Client: Our target is the FAD assembly factor SdhE from Caulobacter mirabilis: MDDVRLKKIRLRAWRRGFREADLLLGPFADFYCPKFTTGQLDLLEALMDEADQDIYEWFLGRTPTPPQFDNEIMALLKAFDPSTGAPRLGA

The starting nanobody, numbered sequentially along its chain, is: EVQLVESGGGLVQTGDSLRLSCAASGSISWFVETAWFRQAPGKQRELVARVISEDILDYADFAKVRFTISRDTAKQTVYLQMSSLRPEDTAVYYCAVVMGRRSYWGQGTQVTVSS

Predicted structure:
């Protein structure tokens, strides 16, 4: 729907400068952004405003996800397999 | 721990409808991903239908028109409504879910469609 917004989100996801976050958020955004509603894109952008190391630690479960980010975007991220670029159940 | 049990399979004729059920039990909060897969003899397991979160639907091409995935959260049950069944739909059908970082699979239910 909003091609410019989607392109900017995907660029932000791939160009974070933290390798592990790039390799997680990049493929995640590629898969999900074309499918997300405006509200889901809002939640993703809010998450991507956070520090990459924090995001990655929450993803791994090393530290608890803060309540404000303990939402459907984080659940989707945890259920995503970055090595295949698809959800954990596969394509 | 989540346990899944499929039911509703059986032998039917071409053109029939069939509803598969998948009952979930155990320590359940919320499934971020719910799907049906199928595997015919000698073939790779393939996606039939998937619902991600509450609103992202992903159907295989063969299923887009004829099959519908749904769920009843009160019963913790996932359904696959199949219509206009064809012999090539013969397979073992598996339900699968994701909760947190873990996936769970049922043991499967056989669907056989005779010509």
């Amino acid at each position: 729907m909003d091609d410019v917004r989607l392109k900017k989100i995907r660029l932000r996801a791939w160009r974070r400068g933290f390798r592990e976050a790039d390799l997680l958020l990049g493929p995640f955004a590629d898969f999900y952004c074309p499918k997300f509603t405006t509200g889901q894109l809002d939640l993703l952008e809010a998450l991507m405003d956070e520090a990459d190391q924090d995001i990655y630690e929450w993803f791994l479960g090393r530290t608890p996800t803060p309540p404000q980010f303990d939402n459907e975007i984080m659940a989707l991220l945890k259920a995503f397999d970055p090595s295949t670029g698809a959800p954990r159940l596969g394509a | 721990e989540v346990q899944l049990v499929e039911s509703g399979g059986g032998l039917v004729q071409t053109g029939d409808s069939l509803r598969l059920s998948c009952a979930a039990s155990g320590s359940i909060s919320w499934f971020v991903e719910t799907a049906w897969f199928r595997q015919a003899p000698g073939k790779q397991r393939e996606l039939v239908a998937r619902v991600i979160s509450e609103d992202i639907l992903d159907y295989a091409d063969f299923a887009k028109v004829r099959f519908t995935i749904s769920r009843d959260t009160a019963k913790q049950t996932v359904y696959l409504q199949m219509s206009s069944l064809r012999p090539e739909d013969t397979a073992v059908y598996y339900c699968a879910v994701v909760m947190g970082r873990r996936s769970y699979w049922g043991q499967g239910t056989q669907v056989t469609v005779s010509s």

Where does it sit?

Consultant: Against a surface of helices and loops. Its CDR2 meets the target's Tyr32, Lys35 and Phe36, CDR1 reaches the target's Ala75 and Leu76, and CDR1, CDR3 and framework side chains surround the target's Leu89. All structures and binding effects here are computed and await experimental confirmation.

Client: Does V32A with E33P, in CDR1, strengthen or weaken the predicted complex?

Consultant: Weakens it, so the starting sequence remains the template, our best design so far. Binder Val32 rests on the target's Ala75 and Leu76, and Glu33 on its Leu89. The variant has no reliable pose, leaving the cause open.

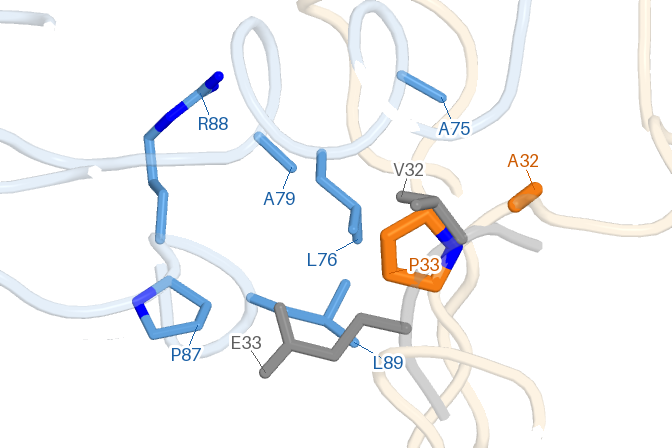
V32A and E33P near the target's Ala75, Leu76 and Leu89, with old side chains gray, new ones orange and target residues blue. Only one of the repeated predictions is pictured each time, with dashes for its possible hydrogen bonds; the discussion ignores those that don't recur across predictions.

Client: Is D55N, in CDR2, tolerated without loss of affinity?

Consultant: Yes, predicted affinity even improves, and this becomes the template. Aspartate only grazes the target, whereas asparagine hydrogen-bonds to the target's Gln40 and Lys35 backbone, probably because its amide can donate as well as accept. Binder Arg101 also gains contacts with the target's Phe59 and Leu60.

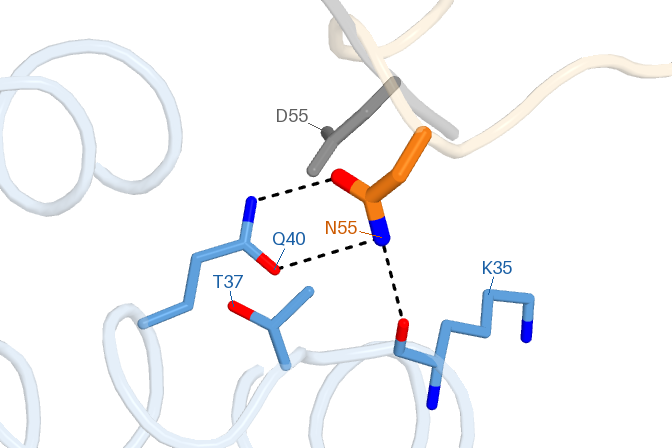
D55N beside the target's Lys35, Thr37 and Gln40.

Client: What do T34V and R50P do to affinity?

Consultant: They lower it sharply in the prediction, and both are dropped. Binder Thr34 and Arg50 lightly touch the target's Leu89, and no dependable pose emerges once they change. Proline may distort the strand leading into CDR2, though that is an inference.

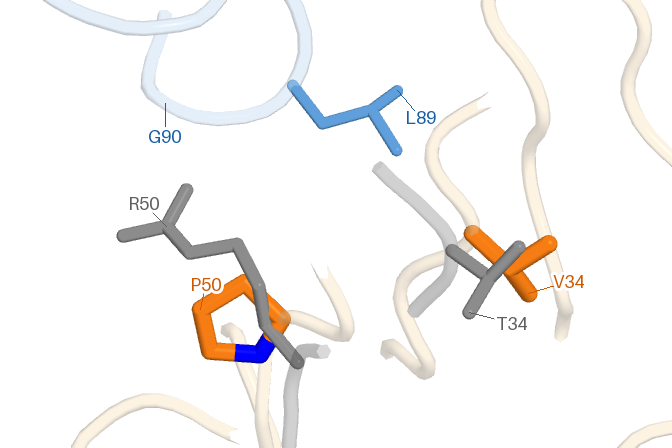
R50P and T34V laid onto the template's pose, near the target's Leu89 and Gly90.

Client: Do A35K, I56T, G100H and R101Q together strengthen or weaken the complex?

Consultant: The modelled complex is much weaker, with no trustworthy pose, so the template stands. Binder Ile56 lies against the target's Tyr32 and Lys35, while Arg101 hydrogen-bonds to the target backbone at Phe59 and Leu60. Losing either could matter, as could the added bulk at binder positions 35 and 100.

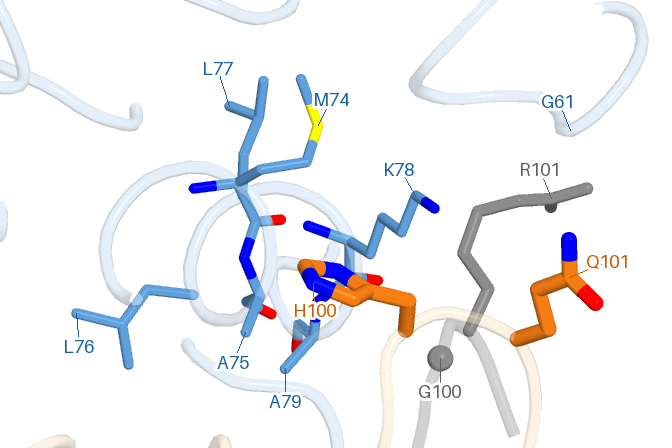
R101Q and G100H laid onto the template's pose, near the target's Lys78 and Ala79.

Client: Are A96S and G100E, in CDR3, tolerated?

Consultant: No, predicted affinity is lost, and neither is kept. Glutamate adds a salt bridge to the target's Lys78, but serine loosens alanine's contact with the target's Leu89. An exposed salt bridge may not repay putting a polar group beside leucine.

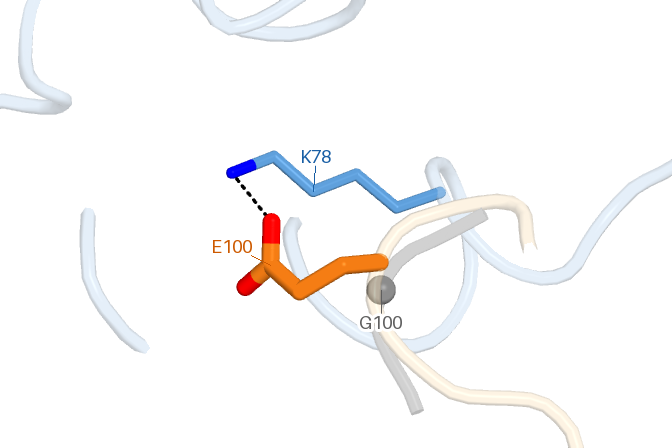
G100E beside the target's Lys78.

Client: What do F31R and I56V do to affinity?

Consultant: They lower the computed affinity, so we keep the template. Binder Phe31 leans on the target's Glu72, and Ile56 on its Tyr32 and Lys35. Arginine might seem a natural partner for glutamate, but the variant finds no convincing pose to show such a pairing.

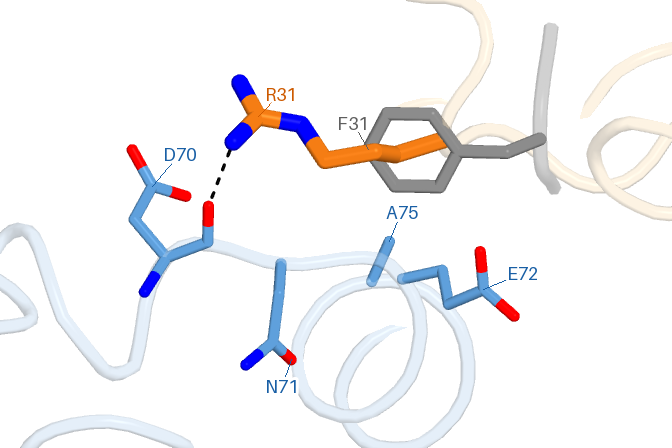
F31R near the target's Asn71, Glu72 and Ala75.

Client: Do E33F and N55S strengthen or weaken the complex?

Consultant: They are predicted to weaken it and are set aside. Phenylalanine adds packing on the target's Pro87 but loses glutamate's hydrogen bond to its Leu89 backbone. Serine still bonds to the target's Gln40 but not its Lys35, and binder Arg101 lets go of the Phe59 and Leu60 backbone. The lost bonds plausibly outweigh the packing.

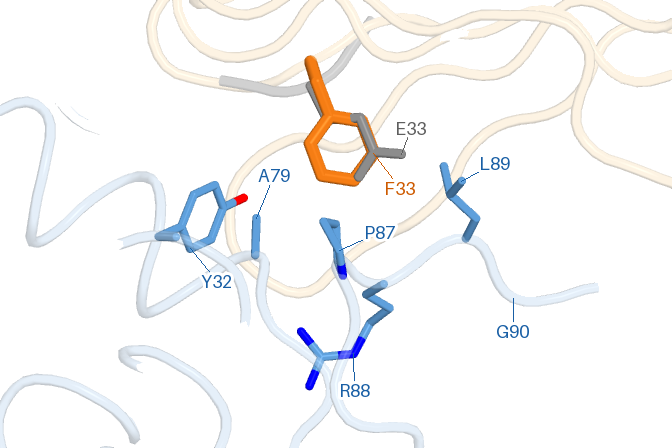
E33F near the target's Pro87 and Leu89.

Client: Is the combination of T34V, I52L, R102T and S103D tolerated?

Consultant: Yes, predicted affinity improves greatly, giving a new template. Binder Leu52 extends isoleucine's contact with the target's Tyr32 to its Phe31 and Pro87. Asp103 forms a salt bridge with the target's Arg88, and R102T removes a positive charge nearby. Val34 makes no steady contact. Broader nonpolar packing and better charge matching may both help, but no substitution is isolated.

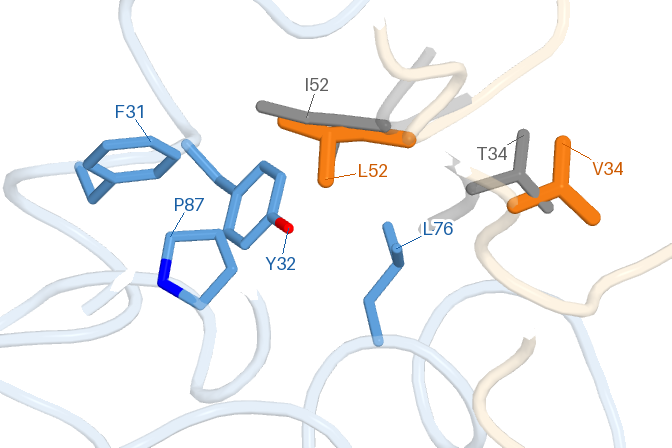
I52L and T34V, with the target's Phe31, Tyr32 and Pro87.

Client: What do E33P and S53A do to affinity?

Consultant: They raise it in the model, and both join the template. The contacts don't explain why: proline only brushes the target's Leu89, where glutamate packs, and alanine gives up serine's hydrogen bonds to the target's Gln40 and Glu72. Proline might steady CDR1, though it is also in the weaker first variant, so context seems to matter.

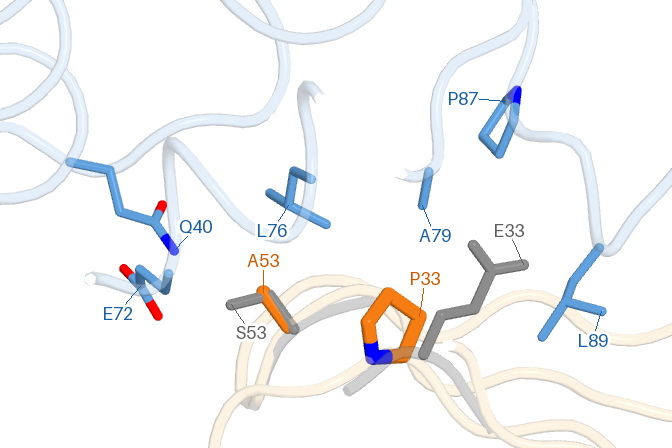
E33P and S53A, with the target's Gln40, Glu72 and Leu89.

Client: Do V34I, R50N, N55T and V98F strengthen or weaken the complex?

Consultant: They weaken the predicted complex considerably and are discarded. Binder Asn50 loses arginine's hydrogen bond to the target's Leu89 backbone, and Thr55 loses those to its Lys35 and Gln40. Ile34 changes little, and Phe98's extra contact with the target's Arg88 apparently cannot compensate.

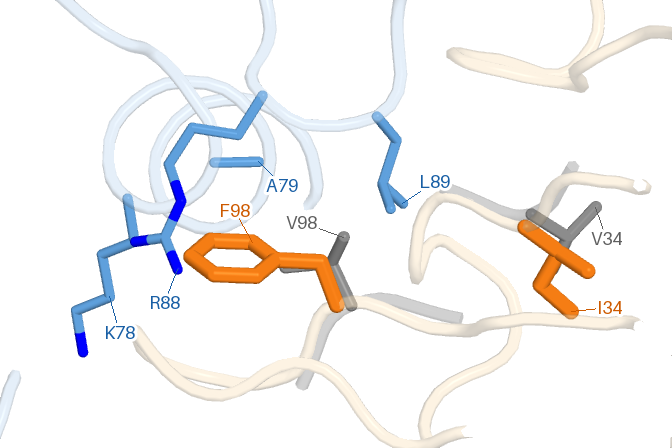
V98F and V34I, with the target's Ala79, Arg88 and Leu89.

Client: Are R50Y and I56F tolerated?

Consultant: No, computed affinity falls steeply, and the template stays. Rigid rings replace the binder's flexible Arg50, which reaches the target's Leu89 backbone, and Ile56, which fits against its Tyr32, Lys35 and Phe36. Crowding is conceivable, but there is no credible pose to check.

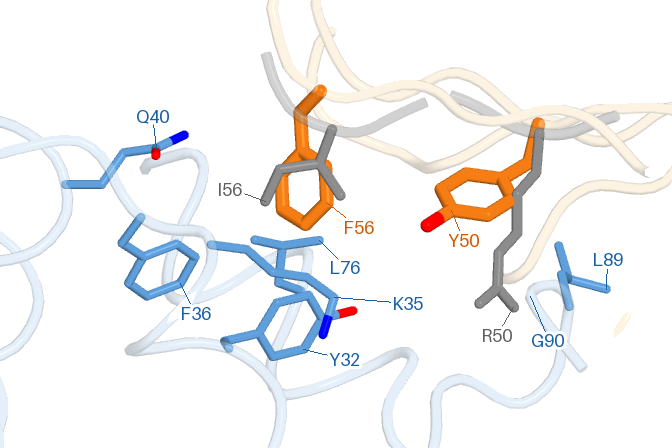
I56F and R50Y near the target's Tyr32, Phe36 and Leu89.

Client: What do F31Y and I56R do to affinity?

Consultant: They lower the predicted affinity greatly, leaving the pose uncertain, and neither carries forward. Binder Phe31 covers the target's Asn71, Glu72 and Ala75, and tyrosine adds only a hydroxyl. I suspect I56R more, since it brings positive charge toward the target's Lys35 and an aromatic patch.

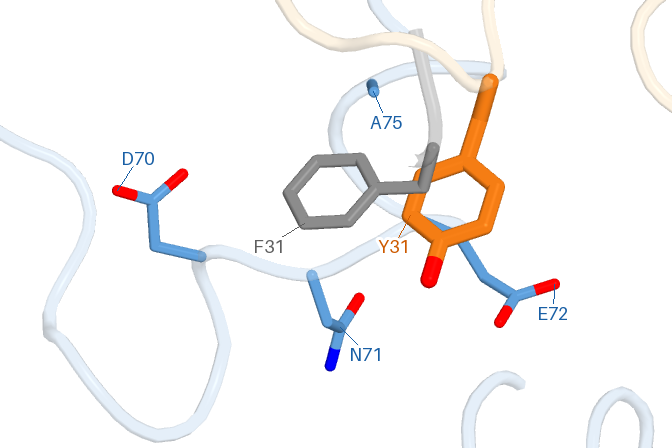
F31Y near the target's Asn71, Glu72 and Ala75.

Client: Does R50A strengthen or weaken the complex?

Consultant: Weakens it in the prediction, so Arg50 stays. Alanine cannot hydrogen-bond to the target's Leu89 backbone, and binder Leu47's new contact with the target's Gly90 seems a poor exchange. This single substitution suggests arginine's long, polar reach matters.

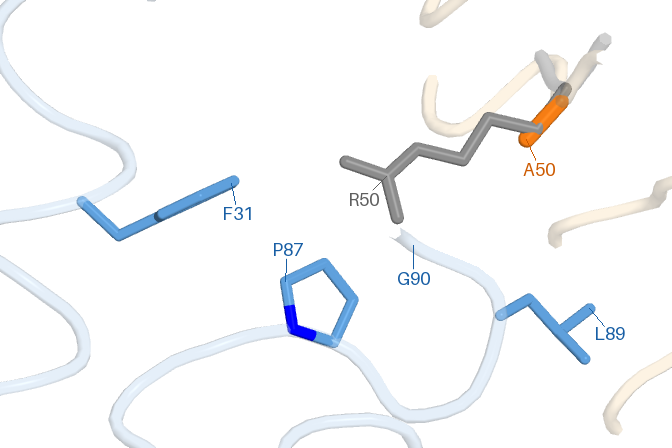
R50A near the target's Leu89 and Gly90.

Client: Is the reversion N55D tolerated?

Consultant: No, modelled affinity drops, so Asn55 stays. Aspartate loses the hydrogen bonds to the target's Lys35 backbone and Gln40, and merely skims its Thr37. With size nearly unchanged, the amide looks like the important feature.

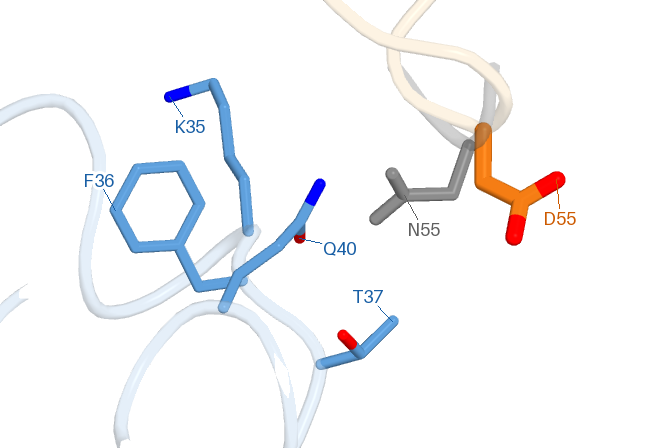
N55D beside the target's Lys35, Thr37 and Gln40.

Client: What do I56Q, V98I, R101L and D103Y do to affinity?

Consultant: They lower it substantially in the model, so the template holds. Binder Gln56 bonds to the target's Lys35 backbone but abandons its Tyr32 and Phe36. Ile98 leaves the target's Leu89, and Leu101 its Phe59 and Arg88. Tyr103 trades the Arg88 salt bridge for backbone hydrogen bonds and packing. These new contacts seem unable to replace the old.

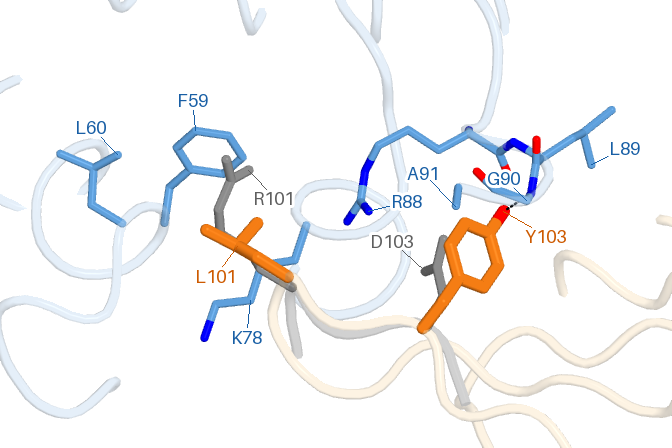
R101L and D103Y, with the target's Leu60, Lys78, Arg88 and Leu89.

Client: Do V32A and L57I strengthen or weaken the complex?

Consultant: They strengthen the predicted complex, and both enter the template. Neither binder position touches the target steadily, before or after, so contacts offer no explanation. Unlike in the starting design, Val32 now has no packing to lose.

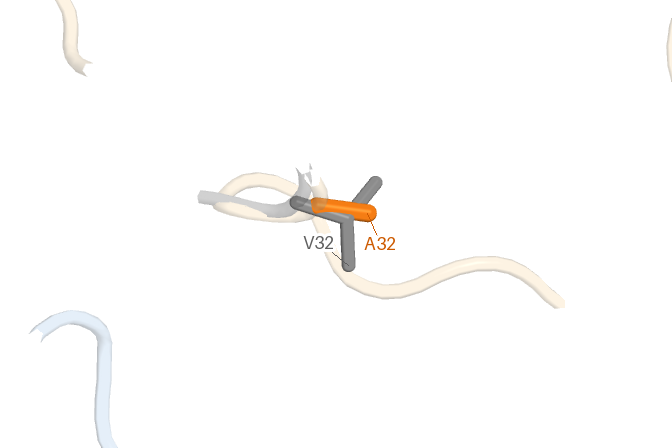
V32A, with no target residue close enough to draw.

Client: Which design is best overall?

Consultant: That last variant, predicted to bind far better than the start, with a confidently modelled interface: EVQLVESGGGLVQTGDSLRLSCAASGSISWFAPVAWFRQAPGKQRELVARVLAENIIDYADFAKVRFTISRDTAKQTVYLQMSSLRPEDTAVYYCAVVMGRTDYWGQGTQVTVSS

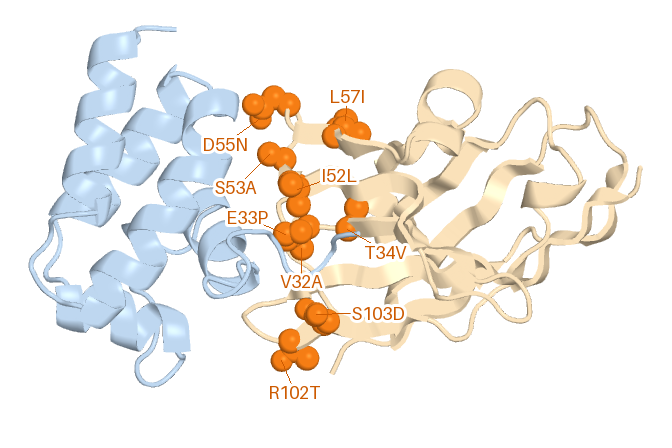
The final complex, target pale blue and binder pale orange, with side chains that differ from the start as orange spheres.

Client: So what does this target want from a binder?

Consultant: The predictions favor nonpolar side chains around the target's Leu89, from binder Ala35, Phe37, Ala96 and Val98, and aliphatic ones against its Tyr32, from Leu52 and Ile56. Binder Phe31 covers the target's Asn71, Glu72 and Ala75. Single substitutions give the clearest support to binder Arg50, reaching the target's Leu89 backbone, and to Asn55, an amide for its Lys35 backbone and Gln40. In CDR3, the favored design keeps Arg101 stretched across the target's Phe59, Leu60 and Lys78, with acidic Asp103 facing its Arg88.

The predictions argue against shortening binder Arg50 or putting aspartate at 55. Every variant replacing Ile56 or Arg101 also fares worse, though always alongside other substitutions. Avoid trading those contacts for extra bulk or a new salt bridge elsewhere.